Q: What surface does this minibinder cover?

A: A patch of helices and loops on a DUF4375 domain-containing protein from Paenibacillus, where aromatic and aliphatic side chains lie among charged ones. All structures and effects discussed here are model predictions, untested by experiment.

Q: Here is the target: MLVAMGRIDFDSYSDERLAWACMEPTFMRIRGKSPAVKAAAITELGKGQRALCMFRIMYDHSYRSPAELYAWSSYLLGQPGYWSGVLEGVRFFADNVLRELLEETQERLETRNLRLGLEWGDAGLKDLETDQDLRRIINVLYERFQRIIPDSHTIIAEYIRTHPDEFVEFT

And the starting binder: MAYMTVEEMVKKIREIKKKSKNKEDLAKGLMEFMDSFEELDEVLKDEFRNAVDSKNEDKLIILAVNILMQEWI

The two are predicted to dock like this:
Amino acid sequence: MLVAMGRIDFDSYSDERLAWACMEPTFMRIRGKSPAVKAAAITELGKGQRALCMFRIMYDHSYRSPAELYAWSSYLLGQPGYWSGVLEGVRFFADNVLRELLEETQERLETRNLRLGLEWGDAGLKDLETDQDLRRIINVLYERFQRIIPDSHTIIAEYIRTHPDEFVEFT
Amino acid sequence: MAYMTVEEMVKKIREIKKKSKNKEDLAKGLMEFMDSFEELDEVLKDEFRNAVDSKNEDKLIILAVNILMQEWI
């Protein structure tokens, strides 16, 4: 479903604001709903909208702190289809630098889970209090994330501005 | 609606646990916290209610956090 938006707003929004405005109605509809309802809503999106939606699900939460990156990466890895959807979305925008970071994050956390006999559902913020090696790894990944993400927003906004018919219906 | 971070969720839940006398008190406090989110689907709240008897306090806390994270996706 395309988002109704004024041309003046579309032209004046910052990169990050534009990306949010193109997904805000979808997030308002799905928040608090069961995983099945969310999956159905996301499946109805066009390819560019889905890519943006999955990026924002990952970004909006993970960027807030190293602890949030750990908690949300583990959560999304544990939810069927969510992490692969994030990777597909990042590939859609051809954001290879972010893709490589997310793939390394997955690899480091999977390796830890296998070593310790853990599942994704076991992850919690207490892990960062009790596991010094995990805390160090997460801090390094988070610092890279912070450095990369402004370029990721530029890539997304350029795509939206050059393909507005995939995201908005001008009013 | 403002996002609540996982850190903020855990901080609130630790306050709830500190005040609880037993698993039943903890479960009641966690349900009251989840009920403060109007848009959180009753299916998710029912999942928590159905788990109270079978899970210990630590597992109930993890479940509550995971349910609350659904609020913010």

What does binder Met1 to Ile do?

A: Met1, in a loop, has no steady target contact. Predicted affinity is essentially unchanged, so the start remains the parent sequence, the best so far. Ile1 reaches target Trp20 while binder Val10 leaves target Leu125, perhaps an even trade.

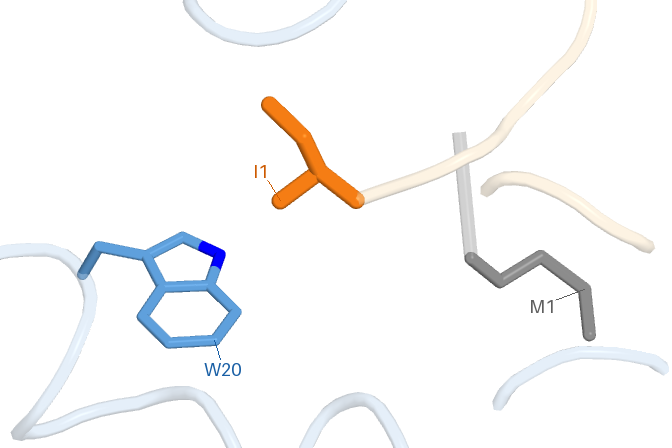
Met1 to Ile near target Trp20, with the old side chain overlaid in gray, the new one orange and target residues blue. Here and below, any dashes link polar atoms that lie close in one sampled model; the text counts only contacts that most of the models share.

Q: And Lys12 to Glu?

A: Lys12, in the first helix, has no regular partner on the target. The substitution is predicted to improve binding and joins the parent sequence. Glu12 finds no partner either, but binder Tyr3 gains a hydrogen bond to target His61, binder Met69 meets target Ala71, and binder Gln70 loses a hydrogen bond to target Lys38. The contacts offer no direct explanation.

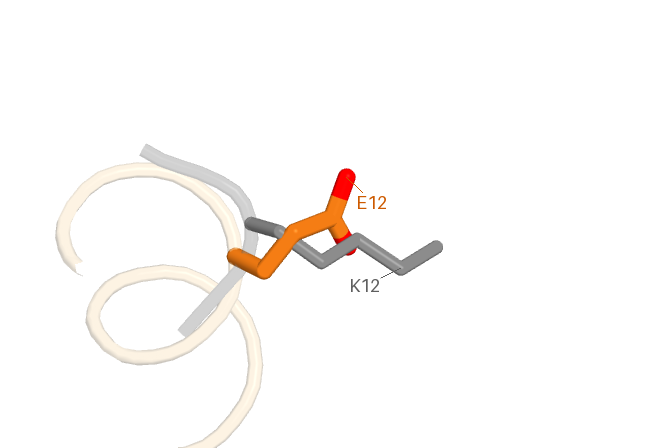
Lys12 to Glu, with no target residue close enough to show.

Q: What about Glu7 to Phe, Glu39 to Leu and Gln70 to Trp together?

A: Glu7, in the first helix, hydrogen-bonds to target Ser65, touches Ala67 and Leu125, and has a backbone hydrogen bond to Glu68. Loop residue Glu39 touches target Gly32 and pairs with Lys33. Gln70, in the fourth helix, contacts target Pro35 and Lys38 and hydrogen-bonds to Tyr75. Predicted affinity falls sharply. Trp70 spreads across more of the target, but the Ser65 bond and Lys33 salt bridge vanish. Those polar losses may matter, though no substitution can be singled out.

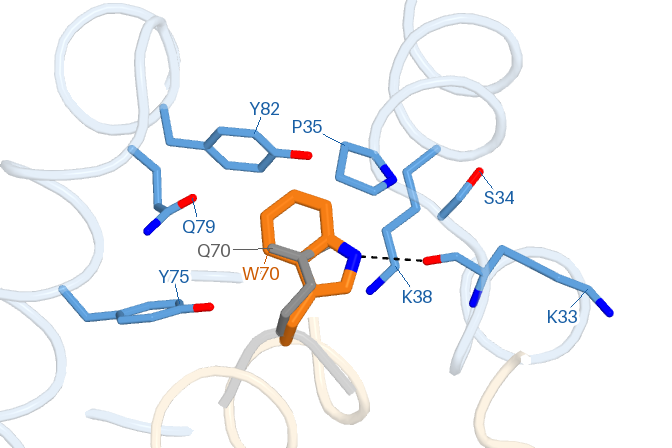
Gln70 to Trp among target Pro35, Lys38, Tyr75 and Tyr82.

Q: How do Glu7 to Ala, Asn66 to Ser and Gln70 to Tyr fare?

A: Glu7 and Gln70 have the contacts just described, and Asn66, in the fourth helix, rests against target Tyr75. This trial is predicted to impair binding severely. The variant has no reliable bound structure, so the cause stays open.

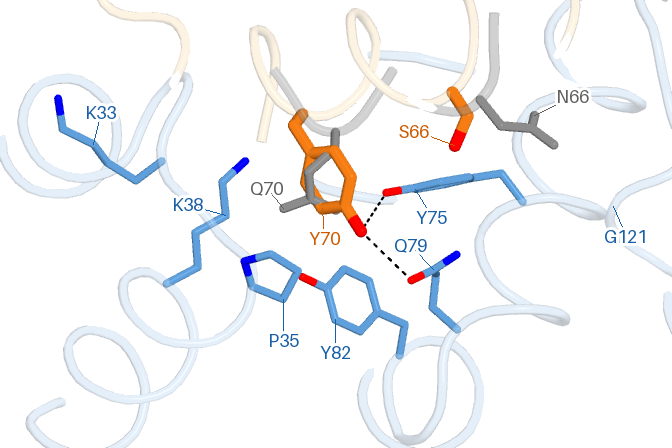
Gln70 to Tyr and Asn66 to Ser near target Lys38, Tyr75 and Tyr82.

Q: And Glu7 to Lys alone?

A: Besides bonding to target Ser65, Glu7 sits near the like charge of target Glu68. With Lys, predicted affinity falls steeply. The binder cannot be placed with confidence, but Glu7's fit at this site seems to be worth more than relieving the repulsion.

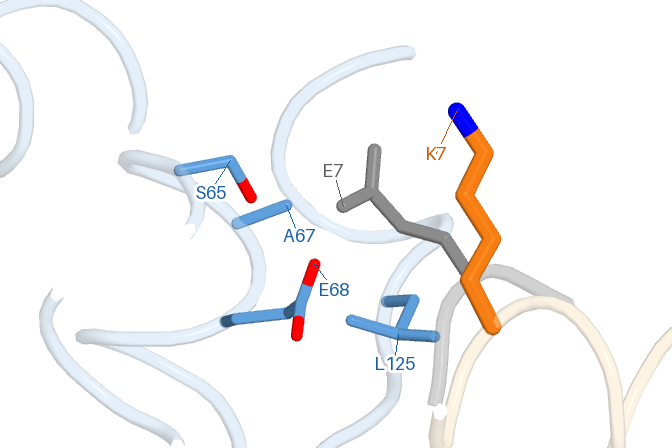
Glu7 to Lys beside target Ser65, Ala67, Glu68 and Leu125.

Q: What happens with Glu8 to Gln, Glu12 back to Lys and Gln70 to Glu?

A: Glu8 and Glu12, both in the first helix, lack steady contacts, while Gln70 meets target Pro35, Lys38 and Tyr75. Predicted affinity rises, and all three substitutions enter the parent sequence. Glu70 keeps those partners, adding a salt bridge to target Lys38, a hydrogen bond to Tyr82 and packing against both tyrosines. Binder Asp41 also bonds to the backbone of target Ser34. A carboxylate suits a lysine and two hydroxyls, which plausibly explains the gain, although the trial does not isolate it.

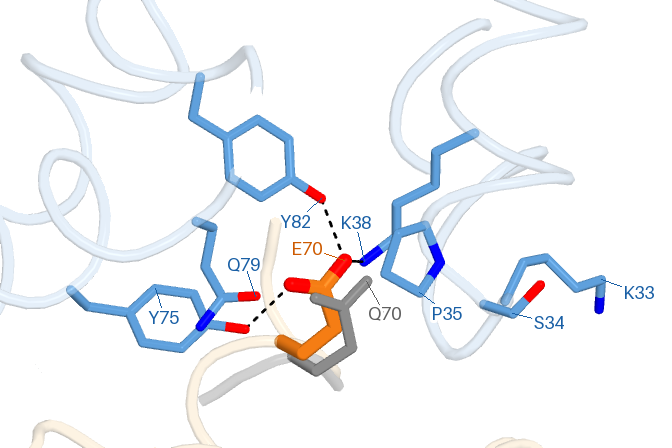
Gln70 to Glu among target Pro35, Lys38, Tyr75 and Tyr82.

Q: What does Ile73 to Val do?

A: This terminal residue nestles against target Lys38, Ile57, Trp72, Tyr75 and Tyr82. Predicted affinity holds about level, and Ile stays. Val reaches the same residues, suggesting that the extra carbon adds little.

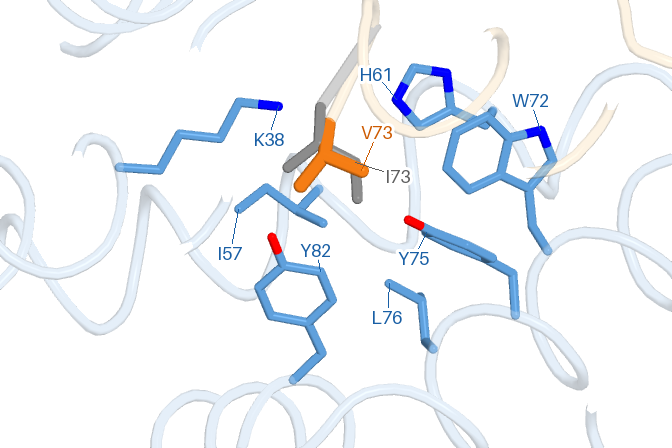
Ile73 to Val amid target Lys38, Ile57, Trp72, Tyr75 and Tyr82.

Q: And Tyr3 to Glu, Leu40 to Val and Asn66 to Trp?

A: Tyr3, in the opening loop, hydrogen-bonds to target His61 and lies against it and Arg64. Loop residue Leu40 only grazes target Gly32, and Asn66 touches target Tyr75. A large fall in affinity is predicted. No dependable complex emerges; losing the Tyr3 ring or crowding position 66 could each contribute.

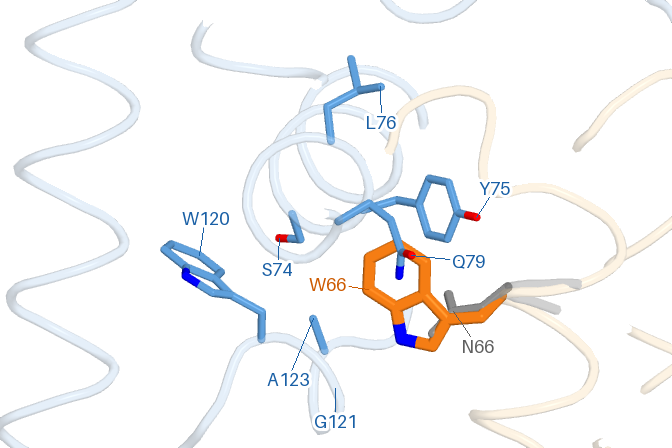
Asn66 to Trp, overlaid on the parent complex near target Tyr75, Gln79 and Trp120.

Q: What about Val6 to Gln?

A: Val6, in the first helix, fits against target Glu68, Ala71, Trp72 and Leu125. The substitution is predicted to impair binding greatly. Gln6 hydrogen-bonds to target His61 and Glu68 but leaves the nonpolar partners, and binder Tyr3 loses its contacts. Polar bonds apparently cannot replace this hydrophobic packing.

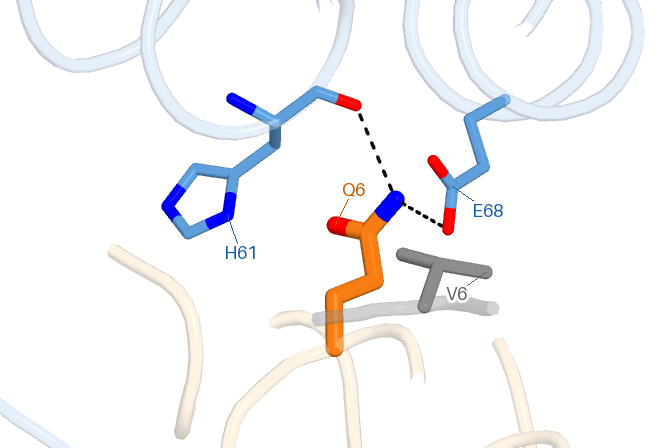
Val6 to Gln near target His61 and Glu68, with the old binder overlaid on the new complex.

Q: How about Glu7 to Gln, Arg14 to Phe and Asp41 to Glu?

A: Glu7 bonds to target Ser65, and Arg14, further along that helix, forms a salt bridge with target Glu129. Loop residue Asp41 runs along target Gly32, Lys33 and Ser34. Predicted affinity falls a long way. Glu41 retains the loop contacts and Phe14 touches target Lys126, but the Ser65 and Glu129 links disappear, and binder Val6 loses target Ala71 and Leu125. A loosened first helix is a likely reason.

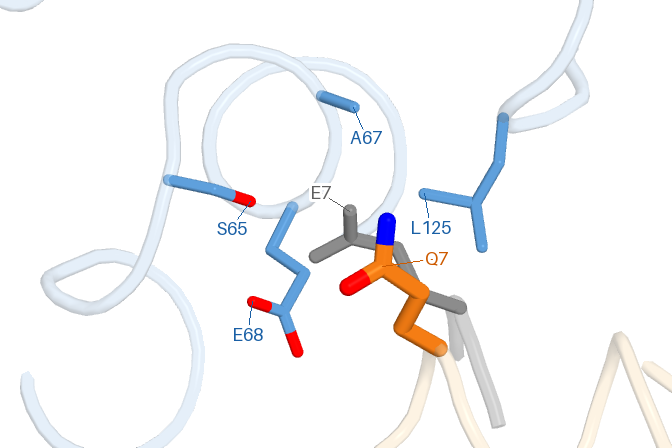
Glu7 to Gln beside target Ser65, Ala67, Glu68 and Leu125.

Q: And Val6 to Ile?

A: Val6 occupies the site formed by target Glu68, Ala71, Trp72 and Leu125. Here predicted affinity falls. Ile keeps those contacts, but binder Tyr3 shifts toward target Arg31, losing its His61 hydrogen bond and Arg64 contact, and binder Trp72 leaves Arg31. The added bulk may nudge the binder out of position.

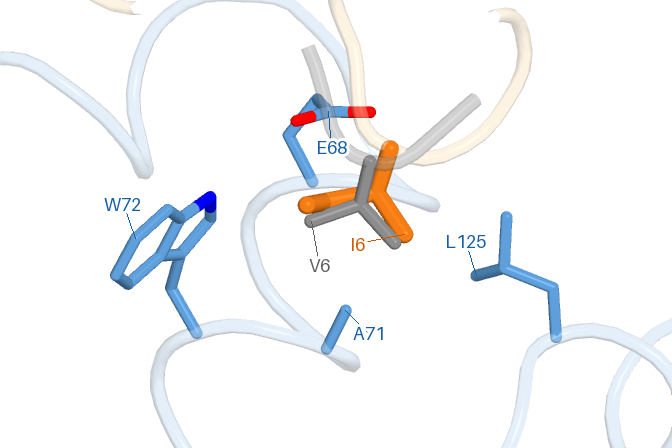
Val6 to Ile against target Glu68, Ala71, Trp72 and Leu125.

Q: What does Glu70 to Val do?

A: Glu70 links target Lys38, Tyr75 and Tyr82 and touches Pro35. Val is predicted to impair binding heavily. Only the backbone hydrogen bond to Lys38 survives at this position, probably because a short nonpolar side chain can neither reach nor satisfy the polar groups.

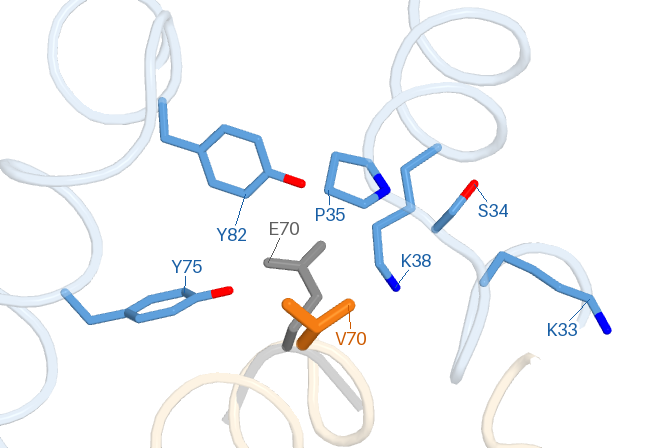
Glu70 to Val near target Pro35, Lys38, Tyr75 and Tyr82.

Q: And Glu70 to Trp?

A: The same salt bridge and tyrosine hydrogen bonds are the starting point. Predicted affinity falls, though less than with Val. Trp70 loses those bonds but covers target Pro35, Lys38, Tyr75 and Tyr82 and bonds to the Lys33 backbone, which may partly compensate.

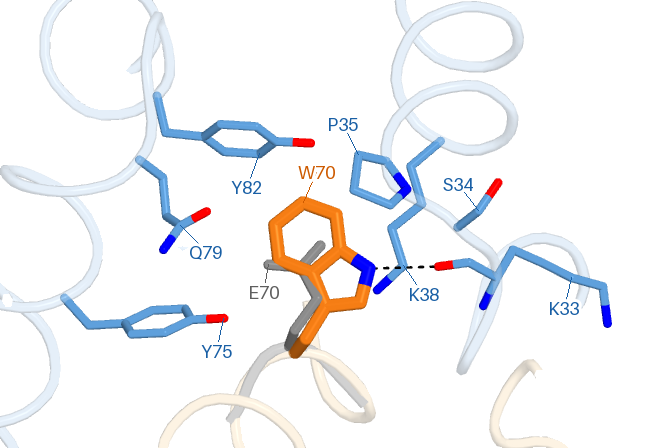
Glu70 to Trp near target Lys33, Pro35, Lys38, Tyr75 and Tyr82.

Q: What about Glu71 to Tyr?

A: Glu71, in the fourth helix, meets the target only through a backbone-to-backbone hydrogen bond with Gly32. Tyr is predicted to improve binding, giving a new parent sequence. It keeps that bond and lies against target Arg31 and Gly32. Binder Trp72 gains a backbone hydrogen bond to Arg31, and binder Val43 touches target Ser34. The ring probably helps seat the helix against this target loop.

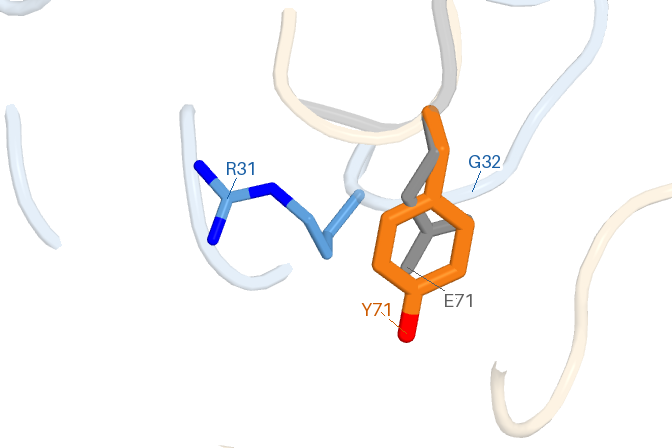
Glu71 to Tyr beside target Arg31 and Gly32.

Q: And Thr5 to Asn?

A: Thr5, just before the first helix, leans on target Glu68. Predicted affinity hardly moves, so Thr stays. Asn makes the same contact, suggesting that either small polar residue serves.

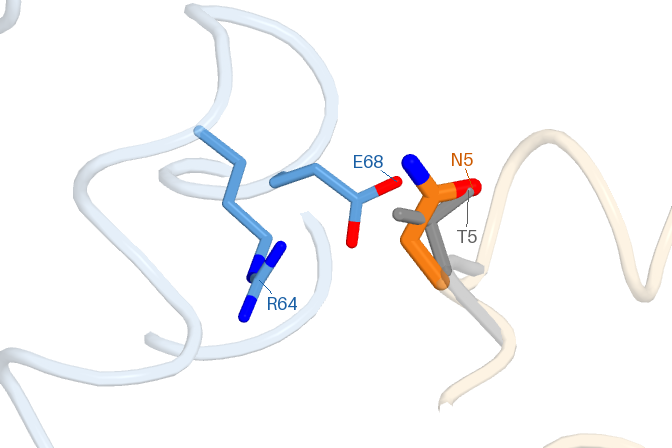
Thr5 to Asn near target Arg64 and Glu68.

Q: Which design comes out best overall?

A: The one carrying Glu8 to Gln, Gln70 to Glu and Glu71 to Tyr, with position 12 back at Lys. Its predicted affinity is far above that of the start, and its interface is modelled with confidence.

Its sequence is: MAYMTVEQMVKKIREIKKKSKNKEDLAKGLMEFMDSFEELDEVLKDEFRNAVDSKNEDKLIILAVNILMEYWI

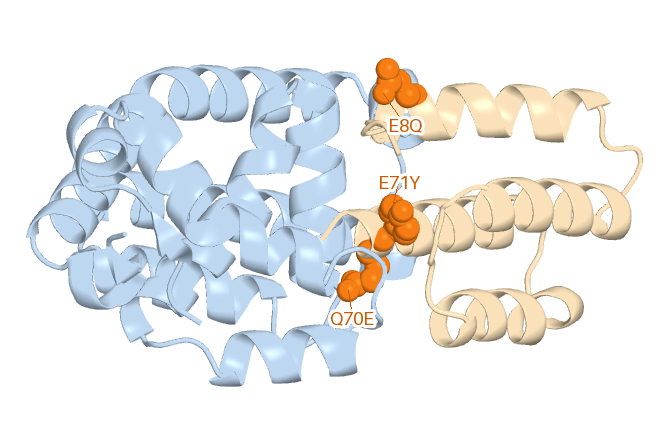
The final complex, with the target pale blue, the binder pale orange and side chains that differ from the start as orange spheres.

Q: So what does this target want from a binder?

A: The predictions favor two anchoring regions. At the binder's C-terminal end, they favor Glu70 facing target Lys38, Tyr75 and Tyr82, a tyrosine ring at 71 against target Arg31 and Gly32, and Ile or Val at 73 beside target Ile57 and Trp72. Binder Met69 also packs there, though no trial varies it.

Near the N-terminus, they favor compact, nonpolar Val6 against target Ala71, Trp72 and Leu125, and Glu7 bonding to target Ser65. Binder Tyr3, Arg14, Asp41 and Asn66 add contacts whose individual worth is unresolved.

They argue against a longer or polar residue at 6, reversing the charge at 7, and trading the carboxylate at 70 for a hydrophobic side chain, even a large one.